The binder covered a patch on MraZ from Cereibacter sphaeroides made up of a helix near the target's C-terminus and several neighboring segments. The starting design, an 81-residue minibinder, met this surface with two helices and its N-terminal loop. All structures and binding outcomes here were computed, not measured.

Target sequence: MAEAFRGEYNQKVDAKARVSIPAPFRRVIEAGDPKFSGGRSSFVLVYGGDRSYVECYTISEMERIEERIRSLPMGTPKRRYLERNMITLALNMELDEDGRIVLPPKGREKLGISPDELKGGTEATFAGTLNKFQIWKADIYAAELAAEEEVLLPPGADMLSLLEETGL

Starting binder sequence: SLMKRYPAEKLVRVGSILVRMAREELARGGKPSMVRTQLRSAERFLEEAERKLEESGEEDEELRDAIRRAFDLIREVRAAL

The two are predicted to dock like this:
Amino acid sequence: MAEAFRGEYNQKVDAKARVSIPAPFRRVIEAGDPKFSGGRSSFVLVYGGDRSYVECYTISEMERIEERIRSLPMGTPKRRYLERNMITLALNMELDEDGRIVLPPKGREKLGISPDELKGGTEATFAGTLNKFQIWKADIYAAELAAEEEVLLPPGADMLSLLEETGL
Amino acid sequence: SLMKRYPAEKLVRVGSILVRMAREELARGGKPSMVRTQLRSAERFLEEAERKLEESGEEDEELRDAIRRAFDLIREVRAAL
């Protein structure tokens, strides 16, 4: 059974767009890479979809998704959308010997990291969601999370009140 | 653009939070580069919200006022930087 991506981690992105993959995530990537034999592991970075982050999949998980896409009727809008956004707008990534990647230009564009922000240094948030993880620009991640909370709970409300349906 | 599916209301909400984060960062003596990053991110969301309102022709005075107030606050924080 493959391990899961859990937790969130902030990592510095340097002027050359290099970023370390969190160690717990590296283990999941290695476990999901059938060709990993020590050294350098690979994963798939998807910059498709209409969101402020990229989604990253182990090789094995991407293969399962591809199989499911192939089972959809050829030429339908749903299949074309998935092919475009999951397959065409994706890159194979390889970790270097230090466990880093270079965020590709399309990934940086997706996250909203400008060249000026790279020069000054910025941070990325890695968020695990079981069979995949997301990479966000850290400020946008914090703001989007706060925005979701504001919709669900008035400021200061007890989060467990959601179990009562009325917030009482 | 990056956030085409976000409703204008969400774009304004996220953008407004980013401006508040930048103001709080400035107030606690944080790095000017971080404040500038947060303000730039806020501008991107608010500008996209403006584009969506223009394209839709939607008349939402409350949302337009919120955008104006957010840009005013961006200007104030940037001037204090």

Each design was built from and compared with the parent sequence, meaning the best one so far. Every change was in the binder.

## Design 1

With I17M + L18N + S41L built in, the target was predicted to find the binder a far looser partner. In the parent sequence, I17 and L18 of the first helix packed around target A143, while S41 of the second hydrogen-bonded to target K137 and D139. The variant had no reliable pose, perhaps because asparagine put a polar group into nonpolar packing and leucine could not make serine's bonds.

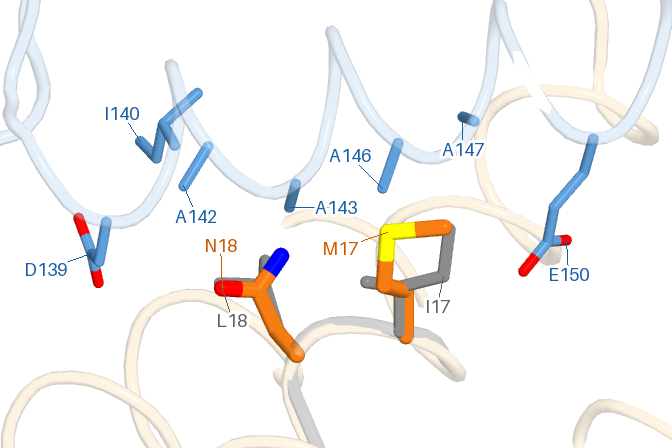
I17M + L18N overlaid on the parent pose near target D139, A143 and A147, with old side chains gray, new ones orange and target residues blue. Here and below, any dashes link polar atoms that lie close in one sampled model; the text goes by what most predictions agree on, which may be fewer bonds.

## Design 2

For V14K + L18W + S41N, predicted affinity fell sharply, and no dependable placement emerged. Binder V14 had rested on target A143 and E144. Alanine lets a partner helix approach closely, so a long lysine and a bulky tryptophan may not have fitted. Asparagine could also have outgrown the space used by S41.

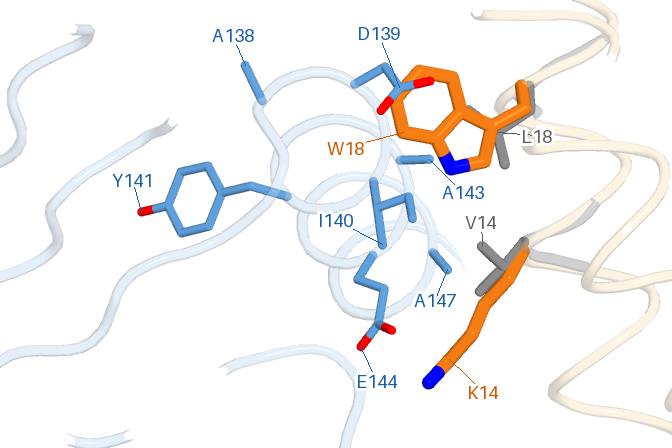
V14K + L18W overlaid on the parent pose near target D139, A143 and E144.

## Design 3

Put simply, Y6F + S41V made the modelled binder stick much less tightly, leaving its position uncertain. Both changes removed a hydroxyl. Y6, in the N-terminal loop, had hydrogen-bonded to target E144, and S41 to target K137 and D139. Either loss could have mattered.

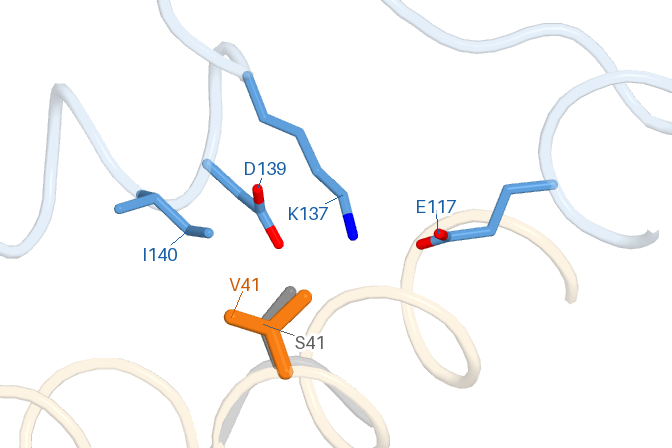
S41V overlaid on the parent pose near target K137, D139 and I140.

## Design 4

The L2K + M21I variant was expected to bind far more weakly than the parent sequence, and its pose was unresolved. Binder L2 had packed on target K110, where a second lysine might be repelled. M21, on the first helix, had lain against target D139 and A143, which the shorter, branched isoleucine might not reach.

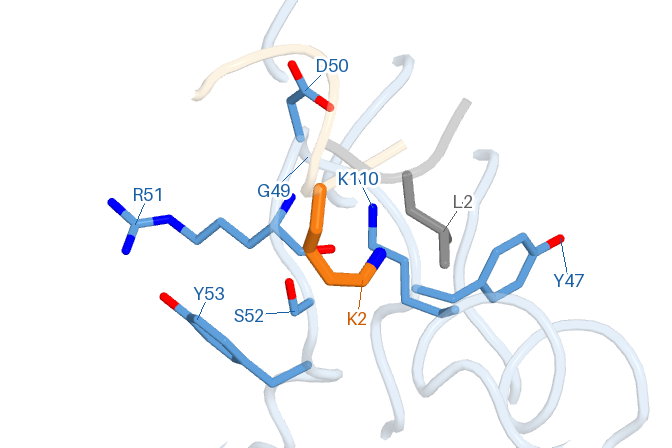
L2K overlaid on the parent pose near target D50, R51 and K110.

## Design 5

The target was predicted to associate with K10E + I17V + R40M much less readily, with no convincing pose. Binder K10 had grazed target E144, and R40 target S114 and E117, so these changes stripped positive charge from beside acidic residues. Valine also trimmed I17's surface for packing on target A143, A146 and A147.

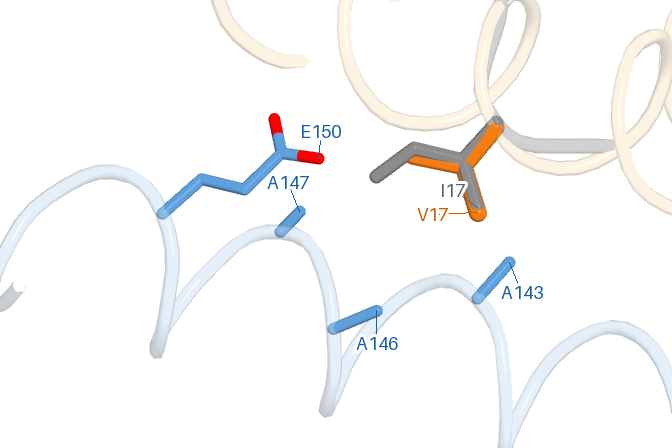
I17V overlaid on the parent pose near target A143, A146, A147 and E150.

## Design 6

Given M3F + R13K + Q38M, the binder became a tighter predicted partner, and this became the parent sequence. On the first helix, R13 had packed on target A147 and V151. K13 kept the A147 contact, hydrogen-bonded to its backbone and formed a salt bridge with target E149, plausibly a better use of the charge. F3 lost methionine's faint contacts, and M38, like glutamine, only brushed target D139.

Elsewhere, binder R5 gained a salt bridge to target D50, although the backbone hydrogen bonds linking K4 and R5 with D50 disappeared, as did R20's bridge to target E150. No single change could be credited.

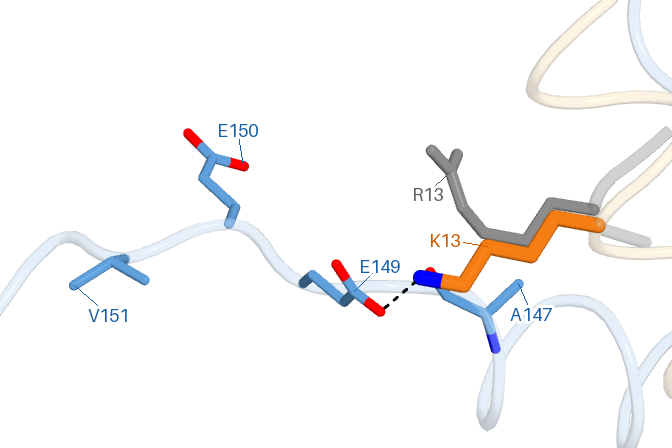
R13K near target A147, E149, E150 and V151.

## Design 7

With S1T + M38L + F45Y, computed affinity dropped steeply, and the binder adopted a different pose. On the second helix, F45 had packed on target I140, whereas Y45 hydrogen-bonded to target R51, E144 and E148. L38 now lay against I140, and position 1 still made no lasting contact. The added hydroxyl may have favored a polar site at the expense of the original fit.

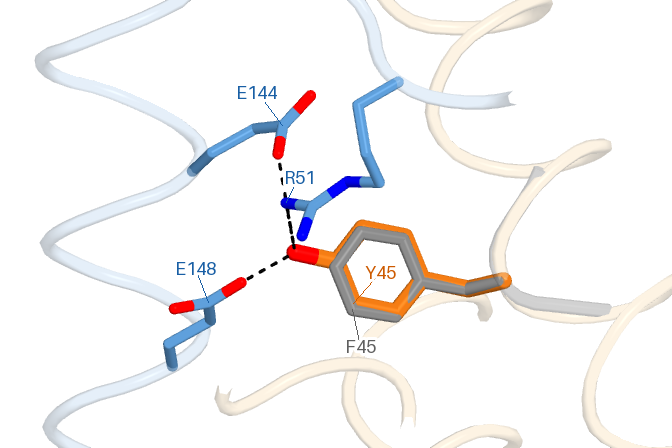
F45Y near target R51, E144 and E148, with the old binder overlaid on the new pose.

## Design 8

In short, L18F + S41D was predicted to loosen the binder's grip greatly, and no trustworthy pose remained. Aspartate would put a negative charge beside target D139, where serine had hydrogen-bonded. Phenylalanine may have fitted poorly where leucine had met target D139 and A143.

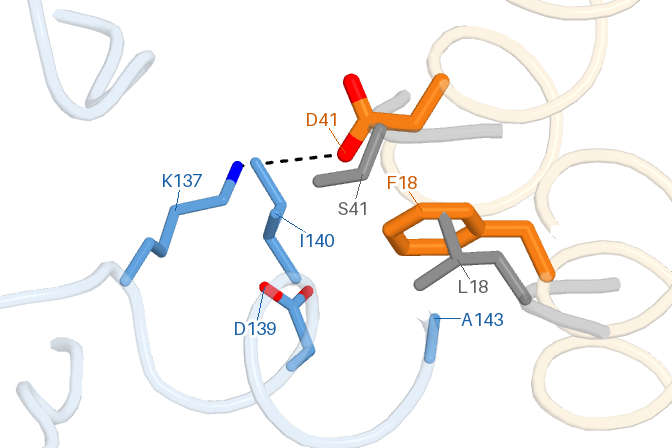
L18F + S41D near target K137, D139, I140 and A143.

## Design 9

The R44E + F45L variant was expected to bind less tightly than the parent sequence. On the second helix, R44 had packed on target G112, but E44 made no steady contact. L45 scarcely reached target I140, which phenylalanine had packed against. Both smaller side chains appeared to leave target surface uncovered.

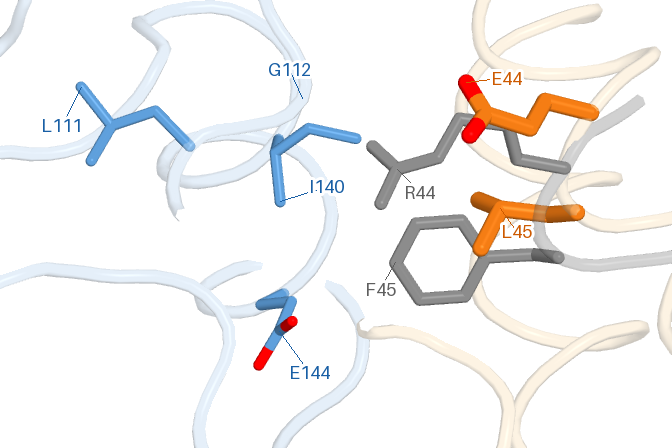
R44E + F45L near target L111, G112 and I140.

## Design 10

Association with R5E + L18V + R44K was predicted to be far poorer, and the binder could not be placed reliably. Glutamate replaced R5's salt bridge to target D50 with likely repulsion. Valine shortened the side chain facing target A143, and lysine lacked the broad tip of the arginine that had touched target G112.

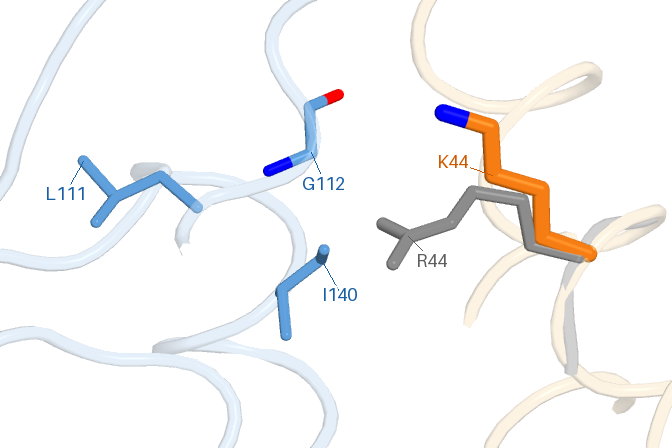
R44K overlaid on the parent pose near target L111, G112 and I140.

## Design 11

Adding V14I + L18I + F45D gave the target a much looser predicted partner, without a settled pose. Aspartate put a charge where F45's ring had covered hydrophobic target I140. The isoleucines kept the first helix nonpolar, but may have had the wrong shapes for the surface around target A143.

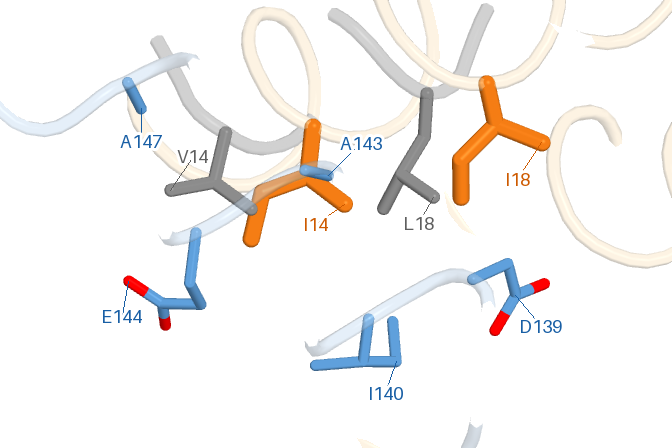
V14I + L18I near target D139, I140, A143 and E144.

## Design 12

For L18K + S41T + R44W, modelled affinity was far lower, and the pose was again uncertain. Lysine brought charge into L18's packing site, threonine added a methyl beside target K137, D139 and I140, and tryptophan replaced the arginine on target G112. Their effects could not be separated.

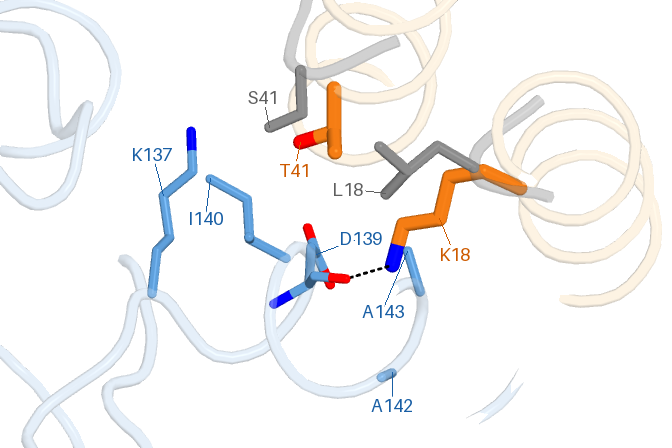
L18K + S41T near target K137, D139, I140 and A143.

## Design 13

Simply put, R5N + T37S + E47R made the modelled binder stick more tightly, and all three were carried forward. On the second helix, T37 had only skimmed the target, whereas S37 hydrogen-bonded to target E117 and K137, perhaps helped by shedding the methyl. N5 traded arginine's salt bridge for side-chain and backbone hydrogen bonds with target D50, which also gained backbone bonds with binder F3 and K4. Position 47 had no steady contact before or after, so contacts could not explain any part it played.

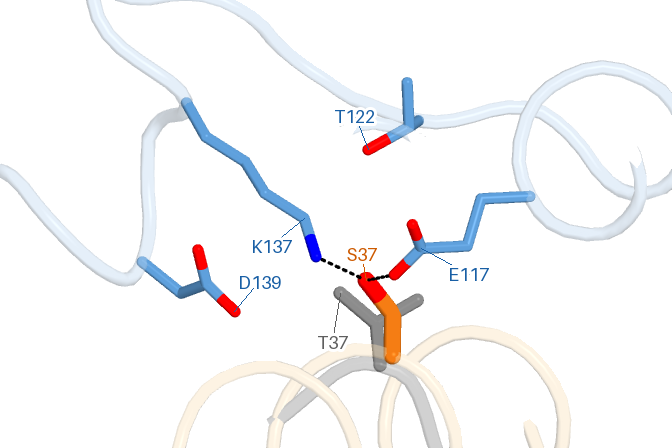
T37S near target E117, K137 and D139.

## Design 14

The A8I + K10R variant was expected to bind more tightly, and it became the parent sequence. Where K10 had grazed target E144, R10 formed salt bridges with target E144 and E148 and hydrogen-bonded to the E144 backbone. Arginine's broad charged group probably suited this acidic pair, though I8, which like alanine had no steady contact, may have helped indirectly. The binder's loop also rearranged, losing the K4 and N5 side of some bonds to target D50 while S1 reached target G49, L2 packed on target R51 and F3 paired backbones with D50.

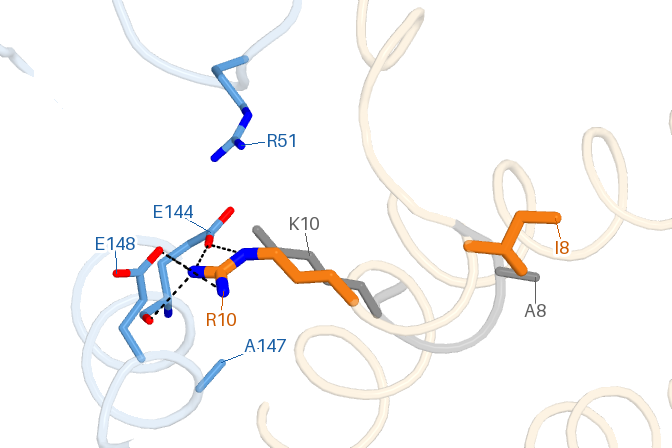
A8I + K10R near target R51, E144, A147 and E148.

## Design 15

The target was predicted to associate with Y6I + S37P far less readily. Binder Y6 had packed on target R51 and E144 and hydrogen-bonded to E144, but I6 held no steady contact. P37 still touched target E117 but lost both of serine's hydrogen bonds. Although N5 gained contacts with target D50, the first three binder residues lost the new ones from design 14, suggesting that tyrosine had helped position the loop.

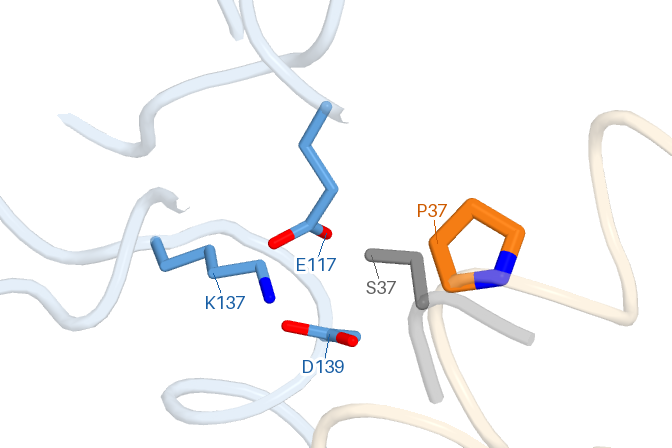
S37P near target E117, K137 and D139.

## The resulting binder

Design 14 was the best overall, with a confidently modelled interface and far stronger predicted binding than the start. It carried M3F + R5N + A8I + K10R + R13K + T37S + Q38M + E47R.

Final binder sequence: SLFKNYPIERLVKVGSILVRMAREELARGGKPSMVRSMLRSAERFLREAERKLEESGEEDEELRDAIRRAFDLIREVRAAL

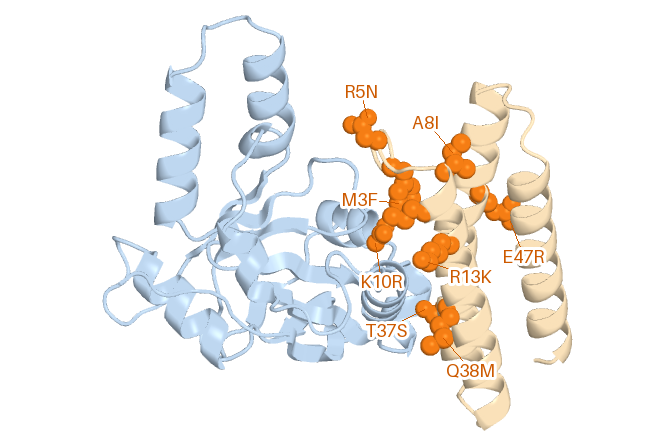
The final complex, with the target pale blue, the binder pale orange and side chains that differ from the start as orange spheres.

## What the target preferred

The predictions favored a nonpolar center, with binder V14, I17, L18 and M21 around target A143 and the F45 ring on target I140. Around it, they favored positive side chains facing glutamates: binder R10 at target E144 and E148, K13 at E150 in the final model, and R40 at E117. Small hydroxyls suited binder positions 37 and 41, beside target K137, while R44 lay on target G112 and hydrogen-bonded to target S52, E109 and K110. In the binder's loop, Y6 engaged target E144, and F3 and N5 made backbone bonds with target D50.

The predictions argued against resizing the central side chains or making them polar, removing the hydroxyls, and introducing acids near target D50, D139 or E144. Every design that replaced L18, S41 or F45 fared worse, but changes always came in combination, so each preference remained an inference.